Q: What is the target?

A: It is a STAS domain-containing protein from the Rhizobium/Agrobacterium group, possibly just one domain of it.

Q: Here is the target sequence: MDTPKQYYESINLPDVLSIRSASELYSKFIDEFDSNDTIVVSISESAEADLSFIQLIESARRQAKADGKTFKLSMPARGSVLKVLERAGFIESFDQEDENFWLHKEVKL

And here is the starting design, an 87-residue minibinder: SSEEELKEIDEEAEEEIADLVEELLEKLFEDDDEAEKLLRKILEVVKKSKLKDFLKDQLMQLVADFARINPRFEDVADEIIEKLEEQ

The predicted pose of the binder on its target:
Amino acid sequence: MDTPKQYYESINLPDVLSIRSASELYSKFIDEFDSNDTIVVSISESAEADLSFIQLIESARRQAKADGKTFKLSMPARGSVLKVLERAGFIESFDQEDENFWLHKEVKL
Amino acid sequence: SSEEELKEIDEEAEEEIADLVEELLEKLFEDDDEAEKLLRKILEVVKKSKLKDFLKDQLMQLVADFARINPRFEDVADEIIEKLEEQ
Repeated sequence: MDTPKQYYESINLPDVLSIRSASELYSKFIDEFDSNDTIVVSISESAEADLSFIQLIESARRQAKADGKTFKLSMPARGSVLKVLERAGFIESFDQEDENFWLHKEVKL
Repeated sequence: SSEEELKEIDEEAEEEIADLVEELLEKLFEDDDEAEKLLRKILEVVKKSKLKDFLKDQLMQLVADFARINPRFEDVADEIIEKLEEQ
């Protein structure tokens, strides 16, 4: 099983994510949650993300919370991911947990 | 029965939905008229074809977000959601 240290897995996402691969990618997240306490997702700076990707990550966040697992991004949202969050109005609705997850904000105000 | 409803899942329609969504996501912020046309095509597919639960749930979330992003899409998004809920 896991070592004495908290075991985690870092998942590097491909540069282009589409709805075609969403089901397969989500299944990978669920399998990793079964084996690990923490899953860290790495999104390259050059990744081309769209709204379907944002929703996939949000679905994984909800499942991790339900399972008592930790799910996080290795870097704050940037590039295409940040643009989608801004254009689609997600930033305006973020609570503190959302700001921590997506933007790595830990400072009040 | 529920078993016959499951047998009505149309794999060709799922591929068509994937194609339309990919094109829609490219146009969403660039061309409102084309985005609406694509949403109408998605509606026509879901009227005649049952989708697997994962794609159905993902599509419902996507169109709700499209309507939130641009109120112009509210009517067609509502129609798509209603049709998917009927499946």

Where do they meet?

A: The structures and binding effects here are all predictions, so experiments might show otherwise. The site is mostly helical. The target's I19 and L51 offer hydrophobic surfaces to binder helices 2 and 4, while its R20 pairs with acidic side chains on helix 2. The starting design is the current lead, and each new design is built on and compared with whichever leads at the time.

Q: How is the thermodynamic favourability of binding affected by the binder substitution L62E?

A: It is predicted to drop sharply. Binder L62, on helix 4, rests against target L51, S52 and Q55, and with glutamate there the binder cannot be placed reliably. Burying a charge beside a leucine is probably costly.

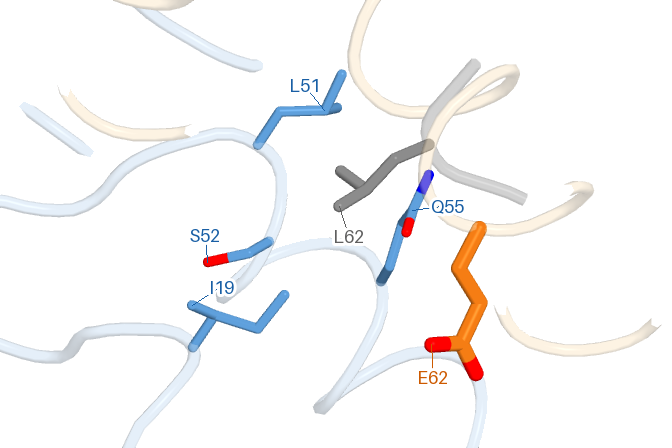
L62E laid onto the earlier pose near target I19, L51, S52 and Q55, with the old side chain gray, the new one orange and target residues blue. In every panel, a dashed line is a polar contact in that particular model; the text goes by what most predictions agree on, which may be fewer bonds.

Q: Consider E15D+L25N+L62H. Does it raise, lower, or preserve binding?

A: It is predicted to preserve it, so the current lead stays. Binder D15 keeps the salt bridge to target R20 and adds a backbone hydrogen bond. Binder N25 trades packing against target L51 for hydrogen bonds to D50 and S52. Binder H62 still lies against target L51 and S52, so histidine seems an acceptable stand-in for leucine, at least in this combination.

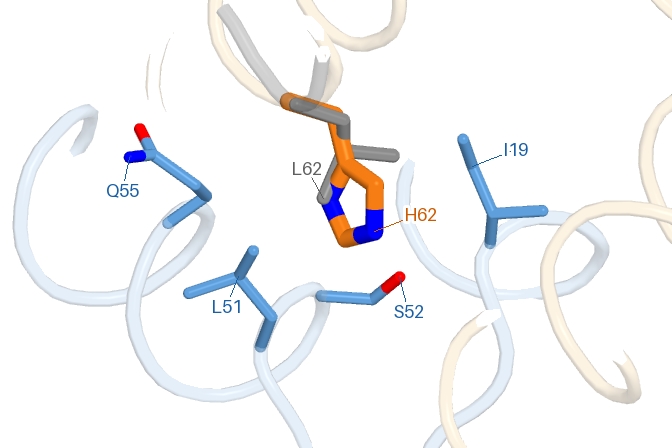
L62H with target I19, L51, S52 and Q55.

Q: For D19Y+L25Y+D65S, in which direction does binding move, if any?

A: Steeply downward in the prediction, with no dependable bound structure. In the current lead, binder D19 pairs with target R20, binder L25 touches target D50 and L51, and binder D65 hydrogen-bonds to target Q55. Losing the acids or adding bulky rings could each be responsible.

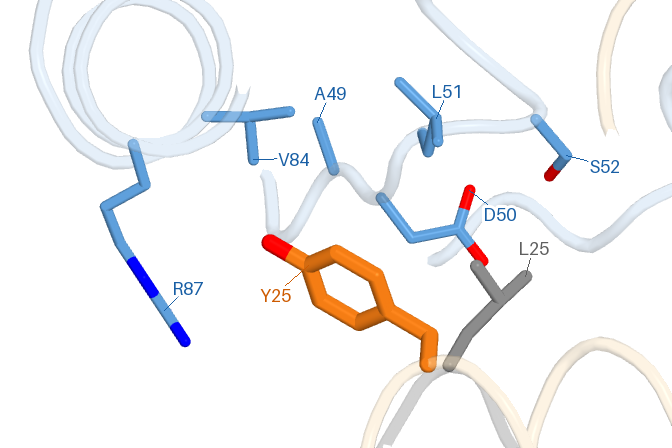
L25Y with target A49, D50, L51, S52, V84 and R87.

Q: How does F54M+Q58E alter the way the binder recognises the target?

A: Predicted recognition worsens. On helix 4, binder F54 covers target A22, S23 and Y26, and binder Q58 leans on target I19. The new contacts are uncertain, but the cause may be the missing aromatic ring, a charge beside isoleucine, or both.

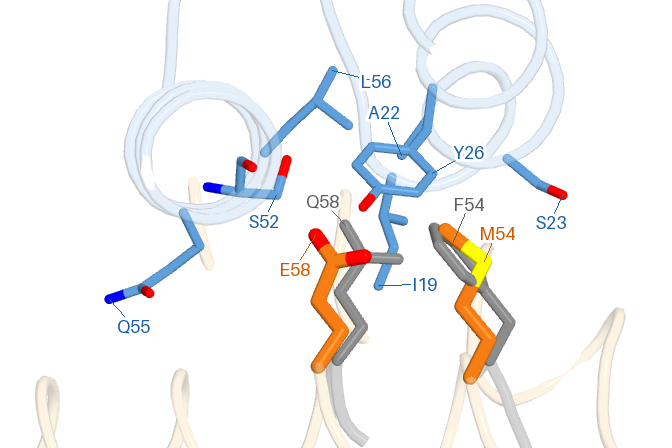
F54M+Q58E with target I19, A22, S23, Y26, S52, Q55 and L56.

Q: What happens to binding if we go with E22K+I69V?

A: It is expected to weaken, and no clear binding arrangement emerges. Binder E22 hydrogen-bonds to target S18 and forms a salt bridge with R20, which a lysine would plausibly repel. Valine also shortens binder I69, which touches target A88, so the two effects cannot be separated.

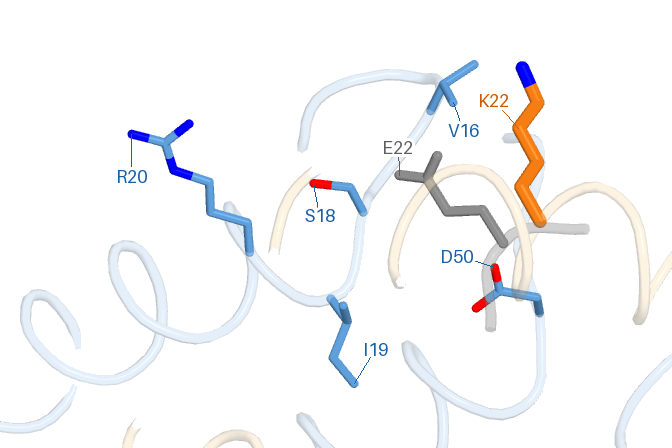
E22K with target V16, S18, I19, R20 and D50.

Q: How does E22Q affect the favourability of binding?

A: It is essentially unaffected in the prediction, and the substitution is not kept. Binder Q22 loses the salt bridge and only grazes target S18. Elsewhere, binder F29 gains contact with target A88, while binder D65 stops packing against target L51. This particular salt bridge appears dispensable.

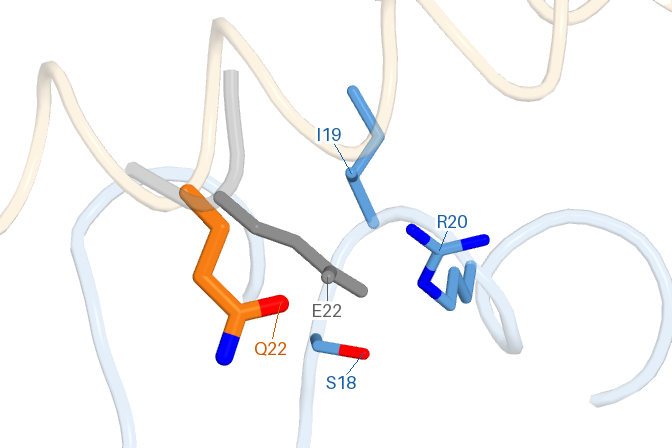
E22Q with target S18, I19 and R20.

Q: Consider D19N+F29H+L62P. Does it raise, lower, or preserve binding?

A: It lowers predicted binding greatly, leaving the complex ill-defined. The binder gives up an acid facing target R20, a phenyl ring against target R87, and the leucine against target L51. Proline tends to break helices and may distort helix 4, though its effect is not isolated here.

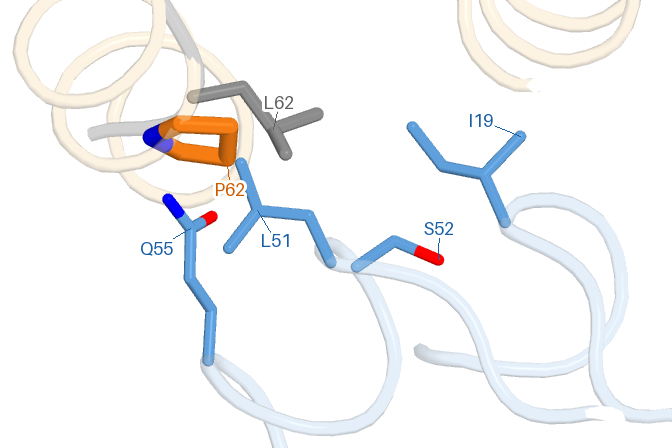
L62P laid onto the earlier pose, with target I19, L51, S52 and Q55.

Q: For L62A+I69V, what is the direction of any change in binding?

A: Downward: computed binding deteriorates severely, and the binder's placement becomes unreliable. Both substitutions trim hydrophobic side chains on helix 4, which probably leaves the surfaces around target L51 and A88 less well covered.

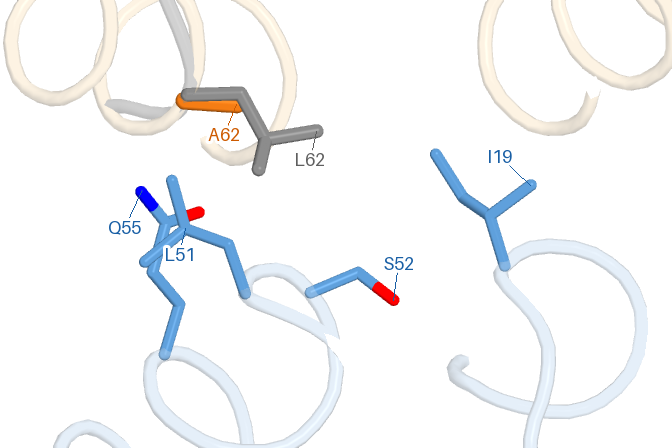
L62A laid onto the earlier pose, with target I19, L51, S52 and Q55.

Q: How does E15V+E22R+L25Y alter recognition?

A: Modelled recognition becomes far worse, with no trustworthy complex to inspect. Binder E15 and E22 both pair with target R20, and this design removes one charge and reverses the other. Tyrosine may also crowd target D50 and L51, but as before it comes with other substitutions.

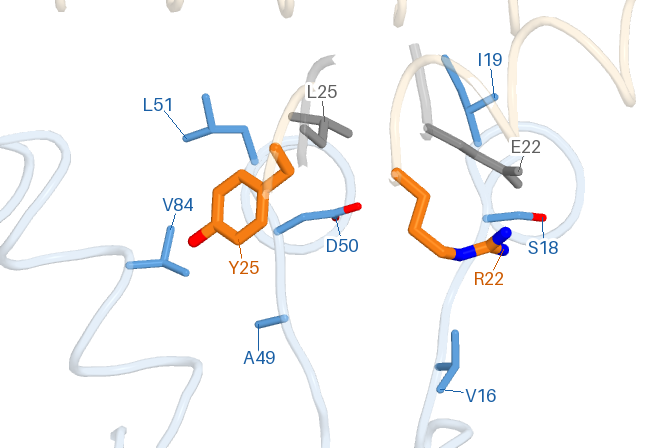
L25Y+E22R with target V16, S18, I19, A49, D50, L51 and V84.

Q: What happens to binding with F29Y?

A: It is predicted to improve, and this design becomes the current lead. Binder Y29, on helix 2, lies against target R87 as phenylalanine does. Elsewhere, binder Q58 gains packing against target Q55, and binder Q61 loses its hydrogen bond to target R62. A more polar ring may suit an arginine neighbour, but the contacts do not clearly explain the gain.

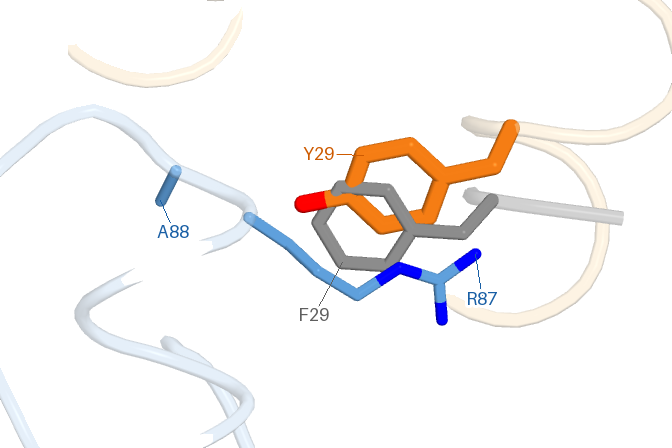
F29Y with target R87 and A88.

Q: How is the thermodynamic favourability of binding affected by A18I+L25M+E34K?

A: It goes up in the prediction, and all three join Y29 in the current lead. Binder I18 reaches target I19 as well as R20, and binder M25 adds target S52 to the existing contacts with D50 and L51. Position 34, on binder helix 3, has no lasting target contact before or after. Fuller packing along helix 2 is the likely explanation, although no single substitution can be credited.

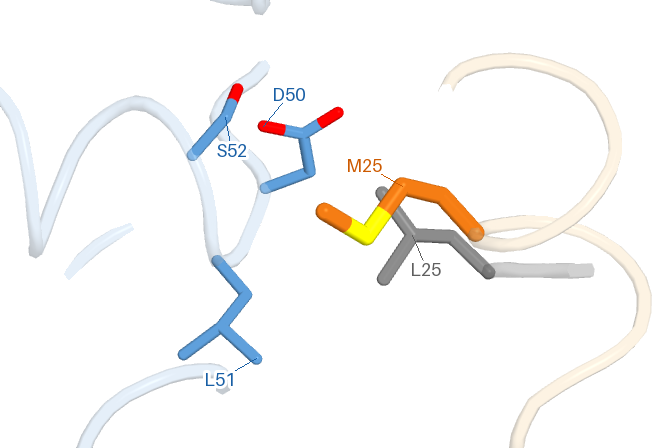
L25M with target D50, L51 and S52.

Q: Consider L28I+Q58N. Does it raise, lower, or preserve binding?

A: It lowers expected binding sharply. In the current lead, binder Q58 rests against target Q55 and hydrogen-bonds to S59, whereas the shorter asparagine only skims target I19, S52, Q55 and L56. Binder position 28, on helix 2, also loses its faint contact with target L51. Even conservative substitutions may matter when they shorten a side chain's reach.

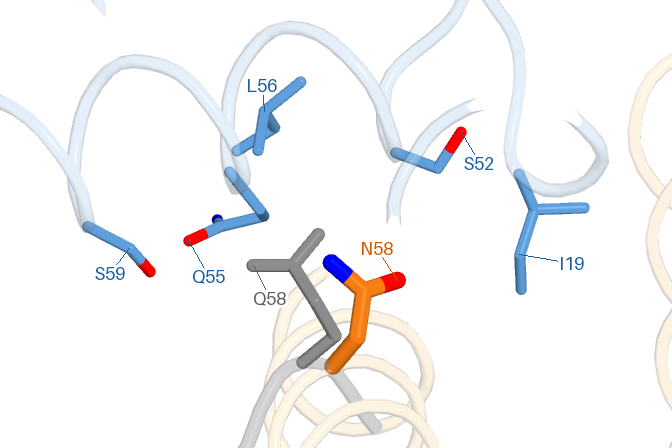
Q58N with target I19, S52, Q55, L56 and S59.

Q: For D19E, which way does binding move, if at all?

A: No real change is predicted, so the current lead keeps D19. The longer glutamate makes only marginal contact with target R20 in place of a salt bridge. The binder's neighbouring acids, E15 and E22, may be enough to satisfy that arginine.

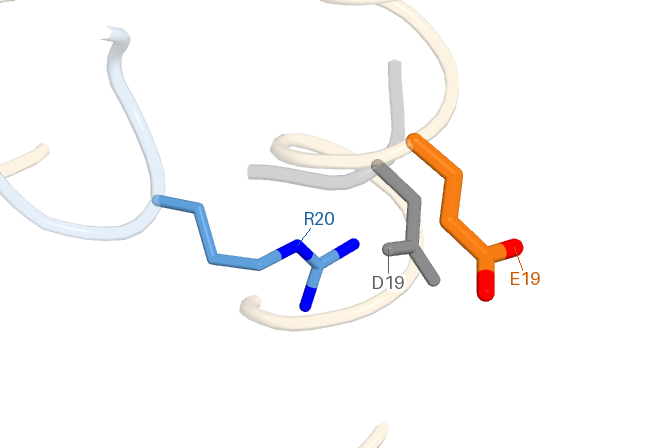
D19E with target R20.

Q: How does Q58L+Q61K alter the way the binder recognises the target?

A: Predicted recognition improves greatly, and both substitutions enter the current lead. Binder L58 gives up the hydrogen bond to target S59 but nestles against I19 as well as Q55. Binder K61 keeps glutamine's contact with target Q55, while bringing a positive charge close to target R62. Hydrophobic packing plausibly outweighs that repulsion, though neither substitution is seen alone.

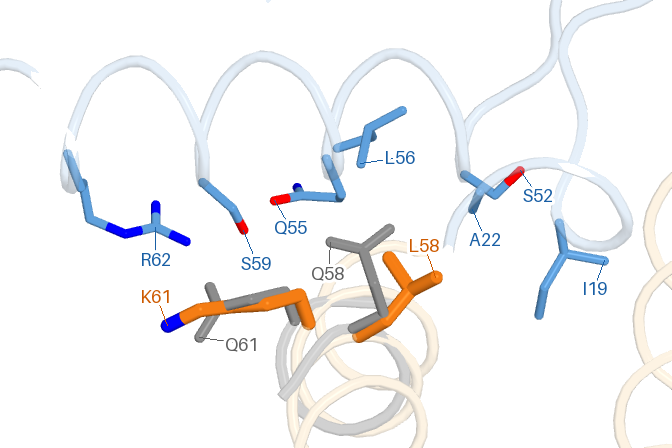
Q58L+Q61K with target I19, A22, S52, Q55, L56, S59 and R62.

Q: What happens to binding if we go with I9P+K52S?

A: It is computed to be roughly unchanged, and neither substitution is carried forward. Both positions sit in binder loops and make no persistent target contact in either form, which probably explains the tolerance. Binder E22 loses its packing against target R20 at no evident cost.

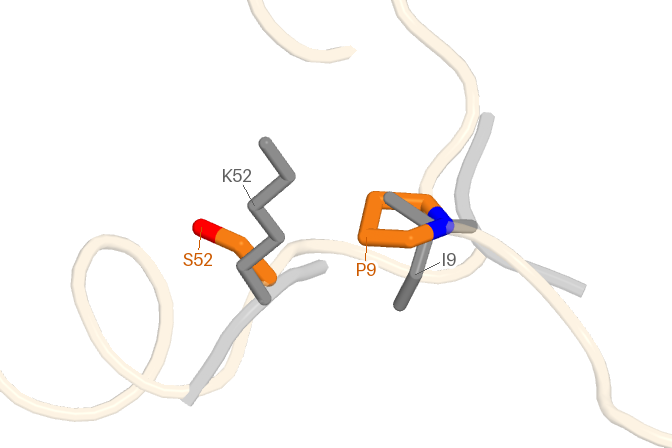
I9P+K52S, with no target residue close enough to be drawn.

Q: How does I18A+E22Q+L55Y affect the favourability of binding?

A: It is predicted to fall a long way. Binder A18 scarcely reaches target I19 and R20, binder Q22 replaces the salt bridge to R20 with a hydrogen bond, and binder Y55, on helix 4, still contacts target I19. Since E22Q alone is tolerated in the starting design, lost packing at 18 or extra bulk at 55 seems the likelier cause, though the surroundings now differ.

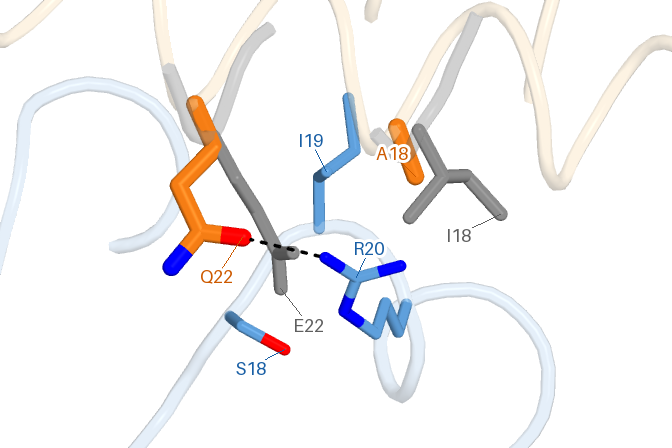
I18A+E22Q with target S18, I19 and R20.

Q: Consider F54S+L55V+I69V. Does it raise, lower, or preserve binding?

A: It lowers modelled binding severely. Binder F54 spans target A22, S23, Y26 and L56, whereas serine merely brushes S23. Binder V55 loses hold of target I19, and binder L58 slips off target Q55. Binder V69 still meets target A88, so the damage more likely comes from shrinking positions 54 and 55.

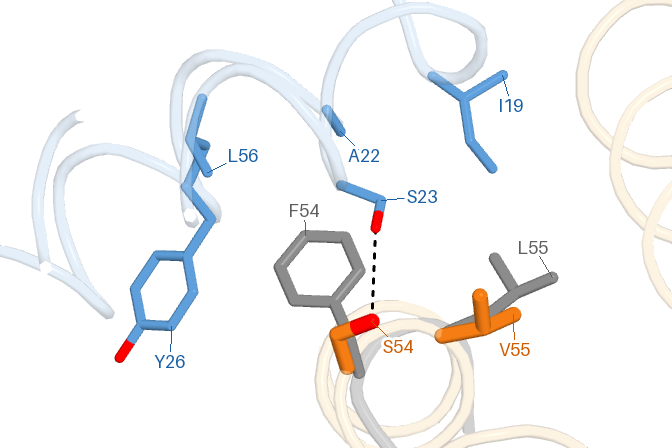
F54S+L55V with target I19, A22, S23, Y26 and L56.

Q: For L62Y, what is the direction of any change in binding?

A: Strongly downward in the prediction, with no well-defined complex. Binder L62 fits against target L51 and S52, and tyrosine is probably too large for a space that accepts leucine and, in an earlier combination, histidine.

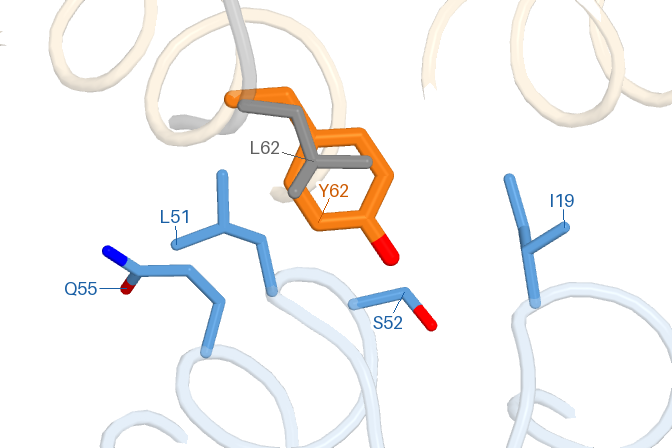
L62Y with target I19, L51, S52 and Q55.

Q: Which design comes out best overall?

A: The one carrying A18I+L25M+F29Y+E34K+Q58L+Q61K. It is predicted to bind far better than the starting design, and its interface is modelled with confidence.

Its sequence is: SSEEELKEIDEEAEEEIIDLVEELMEKLYEDDDKAEKLLRKILEVVKKSKLKDFLKDLLMKLVADFARINPRFEDVADEIIEKLEEQ

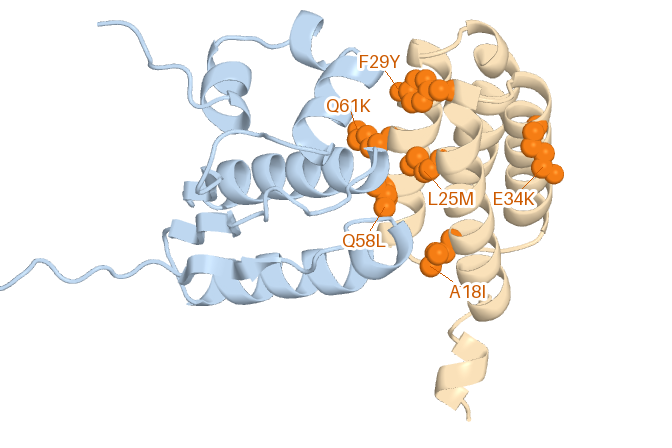
The whole final complex, with the target pale blue, the binder pale orange and the side chains that differ from the start as orange spheres.

Q: What does this target want from a binder?

A: The predictions favour well-fitted hydrophobic side chains around target I19 and L51. Binder I18, V21, L55 and L58 surround the former, while binder M25, L62 and F66 cover the latter. Position 62 is the most clearly sensitive, preferring leucine to either glutamate or tyrosine. Aromatic rings suit the flanks, with binder F54 against the patch around target Y26 and binder Y29 against target R87.

They also favour keeping acids near target R20, supplied by binder E15, D19 and E22, although the salt bridge from 19 or 22 can be lost alone at little predicted cost. The best design also retains hydrogen bonds from binder D65 to target Q55 and from binder R68 to the backbone of target A88, with binder I69 packed alongside, but their separate contributions are unknown.

The designs the predictions disfavour put a charge, a proline, or a much smaller or larger side chain at binder position 62, shrink 54, 55 or 58, place a positive charge at 22, or put tyrosine at 25. Apart from L62E and L62Y, those warnings come from combined substitutions, so each is less certain on its own.